Q: What surface of the target does this nanobody cover?

The target is a DUF192 domain-containing protein from Betaproteobacteria: MHKNAIKWHKMNKFLGINWIAGFLCTLVFATHNGNLIADPLLTYPIIINGMKLRVEVANEPETRAKGLMNRSVLANDRGMIFVFPSETRFSIWMKNTPIDLTVIFANKYGRIINIEHMTRNTLESHSPASPAMFAIEVSQESLIAKNAKPGDLIWGLEHVPSARN

The starting nanobody is: EVQLVESGGGLVQPGGSLTLSCAASGFSLRGRAMAWYRQAPGKKRELVAGIDDEGNTQYMDSVKGRFTISRDNAKNSVYLQMNSLRAEDTAVYYCATWDALAKVSPLVWGQGTLVTVSS

Predicted complex (target, then binder):
Amino acid sequence: MHKNAIKWHKMNKFLGINWIAGFLCTLVFATHNGNLIADPLLTYPIIINGMKLRVEVANEPETRAKGLMNRSVLANDRGMIFVFPSETRFSIWMKNTPIDLTVIFANKYGRIINIEHMTRNTLESHSPASPAMFAIEVSQESLIAKNAKPGDLIWGLEHVPSARN
Amino acid sequence: EVQLVESGGGLVQPGGSLTLSCAASGFSLRGRAMAWYRQAPGKKRELVAGIDDEGNTQYMDSVKGRFTISRDNAKNSVYLQMNSLRAEDTAVYYCATWDALAKVSPLVWGQGTLVTVSS
Repeated sequence: MHKNAIKWHKMNKFLGINWIAGFLCTLVFATHNGNLIADPLLTYPIIINGMKLRVEVANEPETRAKGLMNRSVLANDRGMIFVFPSETRFSIWMKNTPIDLTVIFANKYGRIINIEHMTRNTLESHSPASPAMFAIEVSQESLIAKNAKPGDLIWGLEHVPSARN
Repeated sequence: EVQLVESGGGLVQPGGSLTLSCAASGFSLRGRAMAWYRQAPGKKRELVAGIDDEGNTQYMDSVKGRFTISRDNAKNSVYLQMNSLRAEDTAVYYCATWDALAKVSPLVWGQGTLVTVSS
């Protein structure tokens, strides 16, 4: 009866363990200068509506403030996840964001609250319909943007770094 | 004590004018974006007008040319001048603010002020 839970834990343990080993190999070549800012290519896998997405994480006030501003390209299998320390209400907008995005708001359990399509460089504020702990931005052209719906559960959030503030 | 307070709502005849005000207390509007939203009974809240920290504005199509959003940072206030009012403009009007330098920012709402356009 716990077969799926055991598979899920083994997959997460495998990713965590191999992440450390793979990370060390990658970092040895990328960090020979020692004190440089972390590689911006660090991403975590999540699953939305059965589709895999690799997300950059914005889990601090500074990274949430920057988001995907000034990005001219976002691949359809890539995104950004905004993480808060608890469920709250917040605004997201498209100022200085020259690509069309879809935002997916989710509660602390990873269940989708609402989804909004956002036009590049607009000043309209987009917000979760109820307090959310996560917002995931994807390309508006992605299959996730076309198929995700309220009530879907997002898998893999336990491996996404949490927010302290 | 951080709050937004709307004022200036009321009953007005079609074709009339109103000015809504939104005053911030406990924080400064400098560096913040402001917007007016409205919600009619049984309808979803919708953006009416927005203004960023640089003065750039955006309006919903049905109010363009009739409504003007403005800000006065020295008075810590934002305004919505509403001209040529129509019955369809009847709603509770809310102001909201967020950090204009941030992609994602906490959102602060006012309590709302009622505008009724009735002949």

A: It covers strands bearing the target's Phe82, Phe84 and Phe90, a helix bearing Arg64 and Ala65, and loops around Trp93, Lys95 and Leu123. The binder's CDR3 loop makes most of the contacts, with help from CDR2. Numbering runs sequentially along each chain, without an antibody scheme. All structures and binding outcomes here come from prediction rather than measurement. Each candidate is built on the baseline, the best design so far.

Q: The binder's Ala102 touches target Ala65 and hydrogen-bonds to Trp93, while its Lys103 forms a salt bridge with target Glu137. Could Ala102Gly with Lys103Tyr boost binding?

A: No, predicted binding falls sharply, and no reliable pose emerges. Losing the charge pair or loosening the loop with glycine could each contribute.

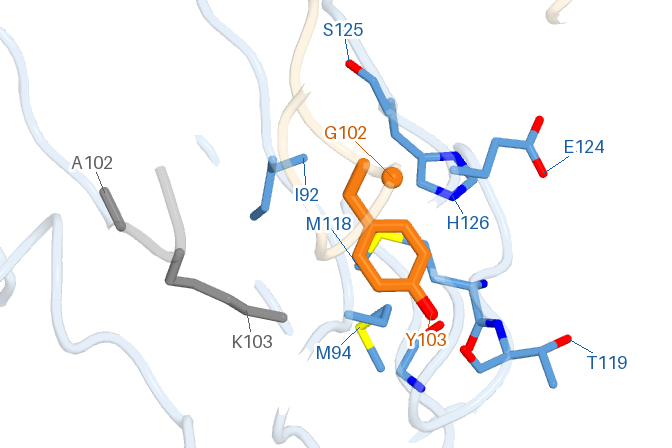
Lys103Tyr and Ala102Gly are overlaid on the earlier pose, with old side chains gray, new ones orange, and target residues including Ile92, Met94 and Glu124 blue. Only one of the repeated predictions is pictured each time, with dashes for its possible hydrogen bonds; some don't hold up in repeat predictions, and the text doesn't count them.

Q: Asp99 in CDR3 only grazes target Trp93. Does the Asp99Asn candidate retain less affinity than the baseline?

A: No, its predicted affinity is about the same, so the baseline stays. Asparagine also just brushes Trp93, suggesting that the charge matters little here.

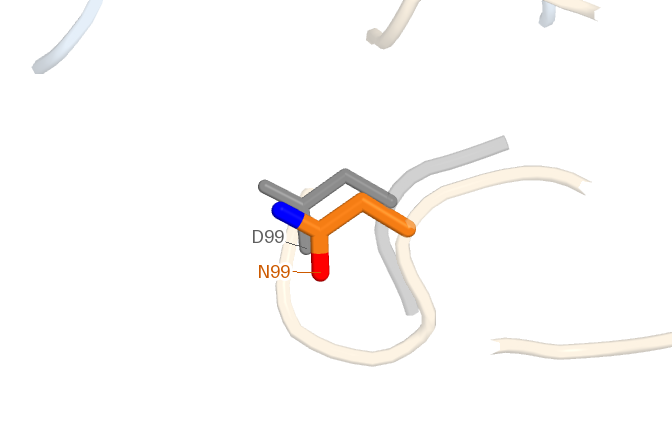
Asp99Asn is shown, with no target residue close enough to draw.

Q: The binder's Trp98 rests against target Ser91, Trp93 and Ser125. Briefly, what does Trp98Ala do to binding?

A: It impairs predicted binding, leaving the binder's placement uncertain. A methyl group probably cannot replace the broad surface of the indole ring.

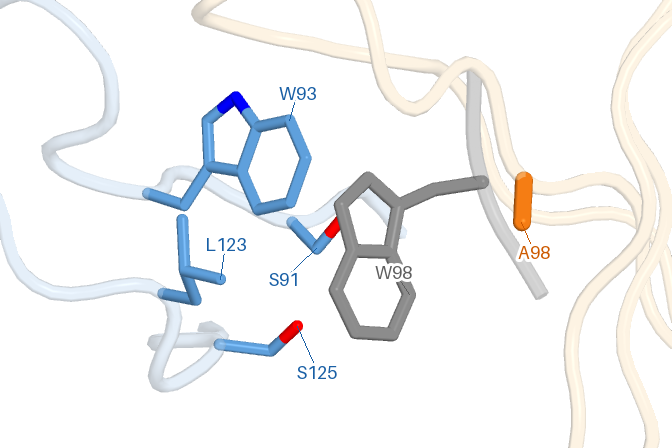
Trp98Ala is shown with target Ser91, Trp93, Leu123 and Ser125.

Q: Val104 in CDR3 contacts target Arg64, Phe82, Phe84, Phe90 and Ile92. Could Val104Ala strengthen binding?

A: Yes, predicted binding improves, and this becomes the baseline. Alanine keeps the backbone hydrogen bond to Arg64 and still touches Phe82 and Ile92, while the binder's Pro106 now meets target Phe84. A smaller nonpolar side chain may let the loop settle better against this hydrophobic patch.

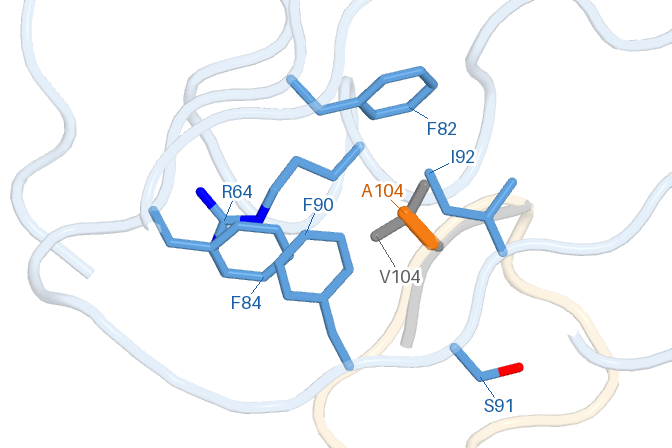
Val104Ala is shown with target Arg64, Phe82, Phe84, Phe90 and Ile92.

Q: The binder's Ala102 sits against Ala65 on the target's helix. Does Ala102Tyr leave less affinity than the baseline has?

A: Yes, it is predicted to retain less, and its pose is unresolved. There may be too little room beside the helix for an aromatic ring.

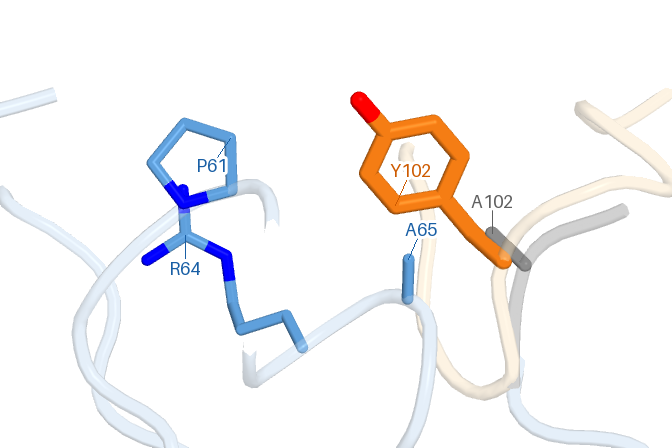
Ala102Tyr is shown with target Pro61, Arg64 and Ala65.

Q: Thr57 in CDR2 has no consistent target contact, and the binder's Ala104 touches target Phe82 and Ile92. What do Thr57Leu and Ala104Ser do together?

A: They greatly impair modelled binding, with no dependable pose. A hydroxyl may be costly to bury among hydrophobic residues, though the leucine could also be responsible.

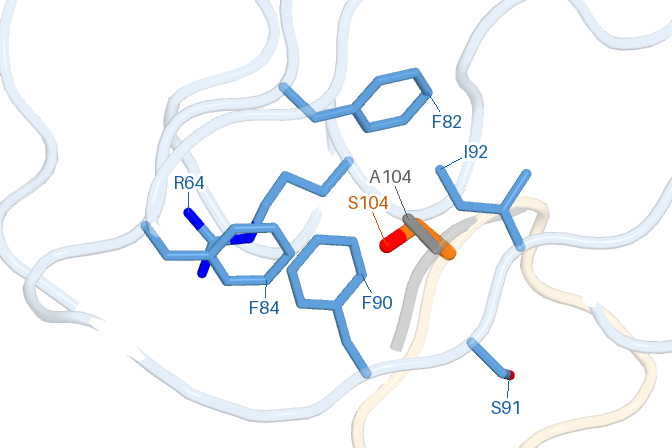
Ala104Ser is shown with target Arg64, Phe82, Phe84 and Ile92.

Q: In CDR3, Ala100 touches target Trp93, and Pro106 touches target Phe84. Could Ala100Ser with Pro106Leu boost binding?

A: Yes, computed binding improves, and both changes join the baseline. Serine stays against Trp93, while leucine reaches target Thr88 as well as Phe84. Some starting contacts also return: binder Leu47 against target Glu124, binder Asp52's salt bridge to target Lys95, and binder Gln58's hydrogen bond to the backbone of target Leu123. Leucine's longer reach may help, but neither change is tested alone.

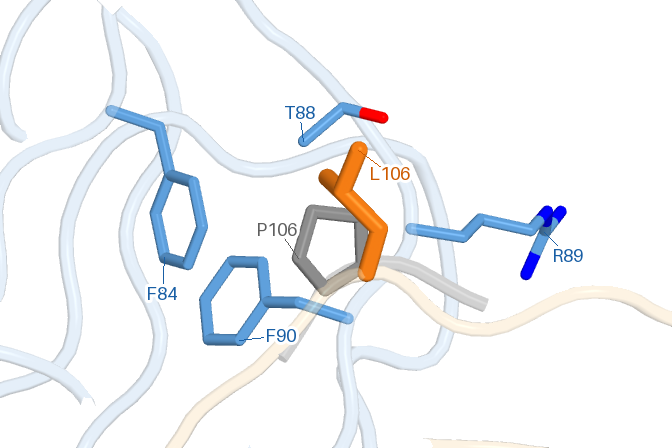
Pro106Leu is shown with target Phe84, Thr88, Arg89 and Phe90.

Q: The binder's Ser100 lies against target Trp93. Does the Ser100Pro candidate retain less affinity?

A: Yes, far less is predicted, and no convincing complex forms. Proline restricts the backbone and removes its amide hydrogen, which may disrupt a loop shape that alanine and serine both allow.

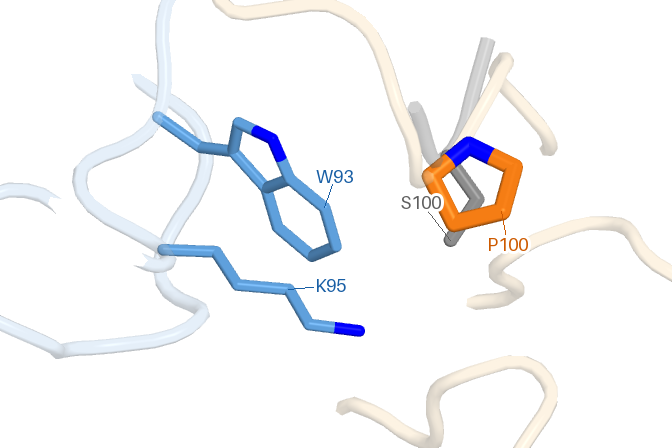
Ser100Pro is shown with target Trp93 and Lys95.

Q: Asp52 in CDR2 touches target Trp93 and pairs with Lys95, while Ser105 in CDR3 shares a backbone hydrogen bond with target Ser91. How do Asp52Gly and Ser105Arg affect binding?

A: They severely weaken it in the prediction, which cannot place the binder reliably. Glycine removes a charged partner for Lys95, and arginine may crowd the backbone pairing. Either could account for the loss.

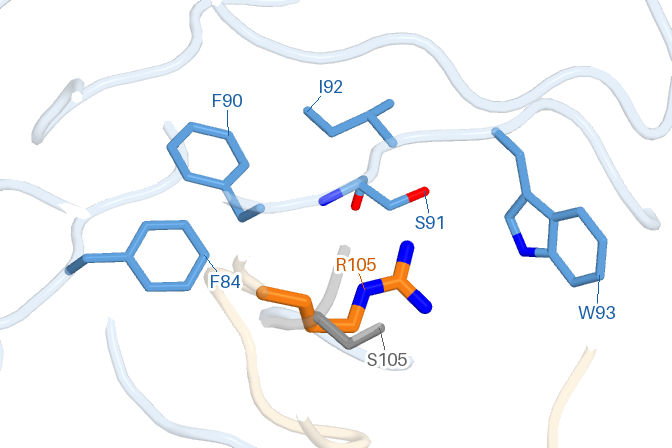
Ser105Arg is overlaid on the earlier pose, with target Phe90, Ser91, Ile92 and Trp93.

Q: The binder's Ser100 touches target Trp93, and its Leu107 contacts target Phe90 and Ser91, with a backbone hydrogen bond to Arg89. Could Ser100Thr with Leu107Asp raise affinity?

A: No, expected affinity drops steeply, with no trustworthy pose. A carboxylate probably suits the Phe90 ring poorly, although threonine's branching might also disturb the loop.

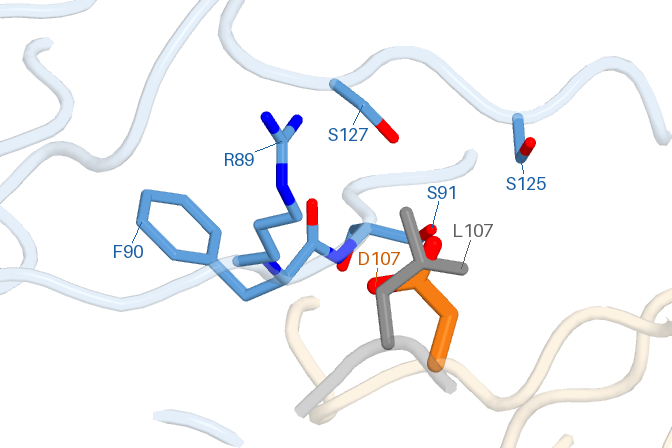
Leu107Asp is shown with target Arg89, Phe90 and Ser91.

Q: Gln58 in CDR2 touches target Leu123 and hydrogen-bonds to its backbone, while the binder's Leu106 meets target Phe84 and Thr88. Does Gln58Val with Leu106Tyr retain less affinity than the baseline?

A: No, it is predicted to hold more, and both changes carry forward. Valine gives up the hydrogen bond but stays against Leu123, and tyrosine keeps leucine's partners. A nonpolar match with Leu123 or aromatic packing against Phe84 could explain the gain, though the contacts alone do not.

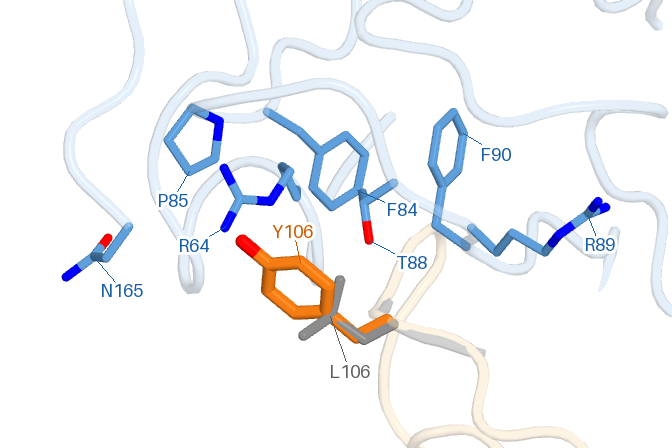
Leu106Tyr is shown with target Phe84, Pro85, Thr88 and Phe90.

Q: With binder Val58 on target Leu123, and binder Tyr106 on target Phe84 and Thr88, what do Val58His and Tyr106Leu do?

A: They impair predicted binding. Histidine contacts target Glu124 instead of Leu123, while leucine still meets Phe84 and Thr88. The cost may lie in leaving Leu123, losing the tyrosine ring, or both.

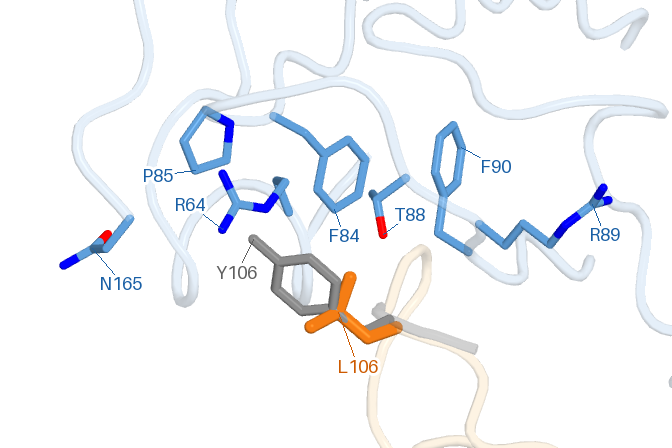
Tyr106Leu is shown with target Phe84, Pro85, Thr88 and Phe90.

Q: In the baseline, binder Val58 touches target Leu123, and binder Leu107 lies against target Arg89 and Phe90. Could Val58Ala with Leu107Ile boost binding?

A: No, modelled binding declines. Alanine contacts Ile6 and Trp8 near the target's N-terminus in place of Leu123. Isoleucine touches target Arg89, Phe90 and Ser91 but lacks the backbone hydrogen bond to Arg89. Branching close to the backbone may hinder that bond, though the two effects cannot be separated.

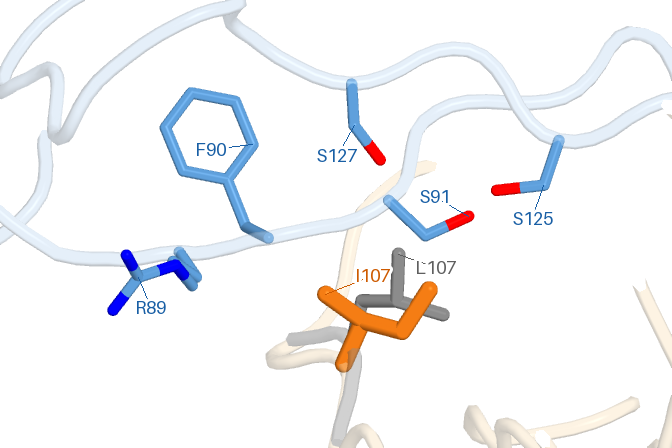
Leu107Ile is shown with the old binder overlaid on the new pose, beside target Arg89, Phe90 and Ser91.

Q: The binder's Lys103 pairs with target Glu137 and touches Gly67, Met69, Phe82 and Thr97, while its Tyr106 covers target Phe84 and Thr88. Does Lys103Asn with Tyr106Ser retain less affinity?

A: Yes, much less by prediction, and the binder has no well-defined placement. Asparagine lacks lysine's reach and charge, and serine lacks tyrosine's ring, so both may contribute.

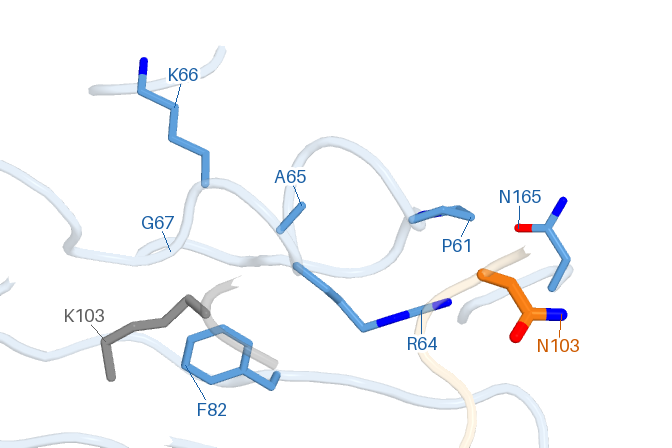
Lys103Asn is overlaid on the earlier pose, with target Arg64, Ala65, Gly67 and Phe82.

Q: The binder's Leu107 touches target Arg89 and Phe90 and bonds to the Arg89 backbone. Briefly, Leu107Pro and binding?

A: Predicted binding suffers badly. Proline touches target Phe90 and Ser91, but the Arg89 bond disappears, and binder Trp98 loses contact with Ser91. Having no amide hydrogen, proline probably pairs poorly with this strand.

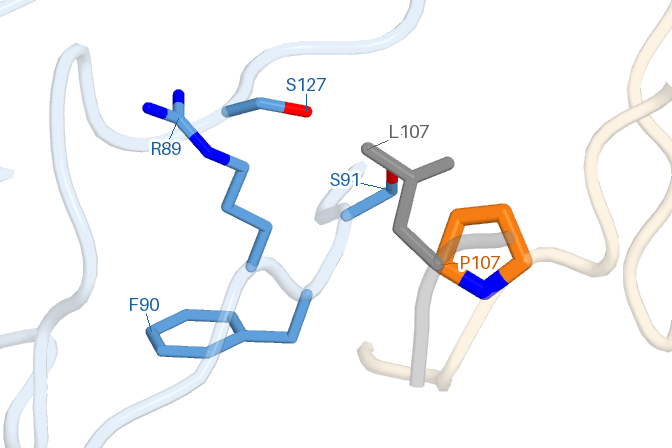
Leu107Pro is shown with target Arg89, Phe90, Ser91 and Ser127.

Q: Binder Trp98 lies against target Ser91, Trp93 and Ser125, and binder Ser105 bonds to the Ser91 backbone. Could Trp98Tyr with Ser105Tyr strengthen binding?

A: No, computed binding is far weaker, without a credible pose. Tyrosine may fill tryptophan's space poorly at 98, or be too bulky at 105, where the backbones meet.

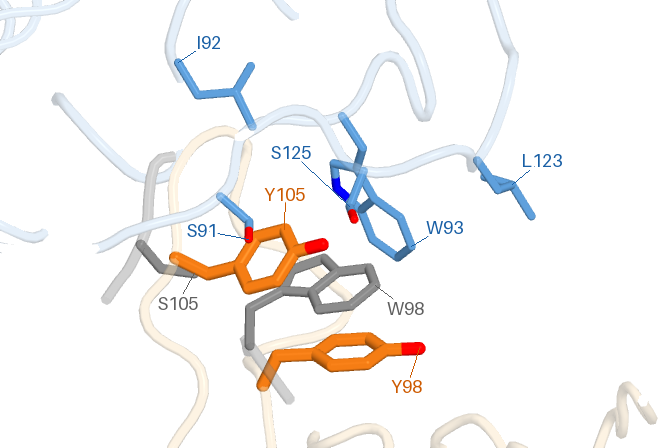
Ser105Tyr and Trp98Tyr are shown with target Ser91, Trp93, Leu123 and Ser125.

Q: Binder Val58 contacts target Leu123, and binder Tyr106 contacts target Phe84 and Thr88. Does Val58Asp with Tyr106Pro retain less affinity than the baseline?

A: Yes, it is predicted to retain far less. Aspartate makes no lasting contact, proline only skims target Arg89 and Phe90, and binder Leu107 stops resting against Arg89. Lost packing at both sites probably contributes.

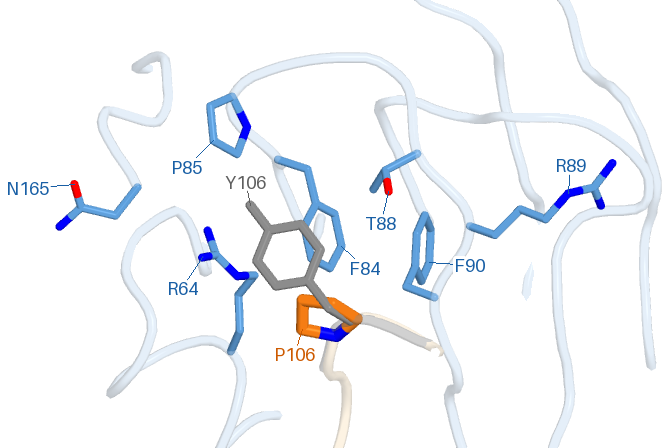
Tyr106Pro is shown with target Phe84, Thr88, Arg89 and Phe90.

Q: Which design comes out best overall?

A: The one carrying Gln58Val, Ala100Ser, Val104Ala and Pro106Tyr relative to the start. Its predicted binding is far better than the starting design's, with moderate confidence in the modelled interface.

Its sequence is: EVQLVESGGGLVQPGGSLTLSCAASGFSLRGRAMAWYRQAPGKKRELVAGIDDEGNTVYMDSVKGRFTISRDNAKNSVYLQMNSLRAEDTAVYYCATWDSLAKASYLVWGQGTLVTVSS

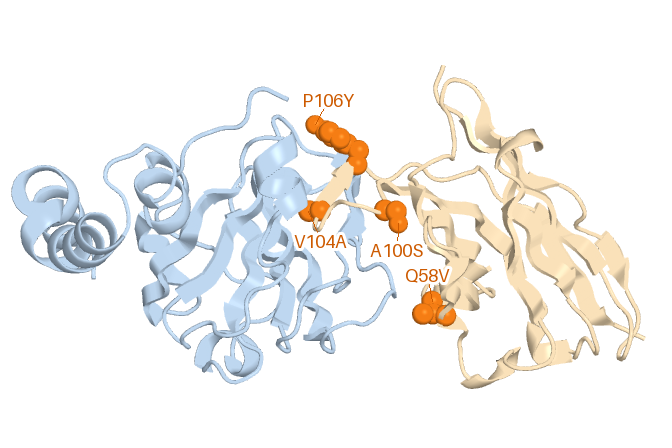
The whole final complex is shown with the target pale blue, the binder pale orange, and side chains that differ from the start as orange spheres.

Q: What does this target want from a binder?

A: The predictions favor a CDR3 whose backbone hydrogen-bonds to target Arg64, Ala65, Arg89, Ser91 and Trp93. Along that loop, they favor tryptophan at 98 against target Trp93, lysine at 103 reaching target Glu137, and small side chains at 100, 102 and 105. For the target's phenylalanine patch, they prefer a small nonpolar alanine at 104, a large residue such as tyrosine at 106, and leucine at 107. In CDR2, the best design keeps aspartates at 52 and 53 for target Lys95, and sets a nonpolar valine at 58 against target Leu123.

Only Val104Ala shows a predicted gain by itself, since the other retained changes come in pairs. Single changes argue against proline at 100 or 107, a bulky ring at 102, and stripping the ring from 98. Less directly, paired changes argue for keeping the charges at 52 and 103, and for avoiding aspartate at 58 or 107, serine at 104 or 106, and bulk at 105.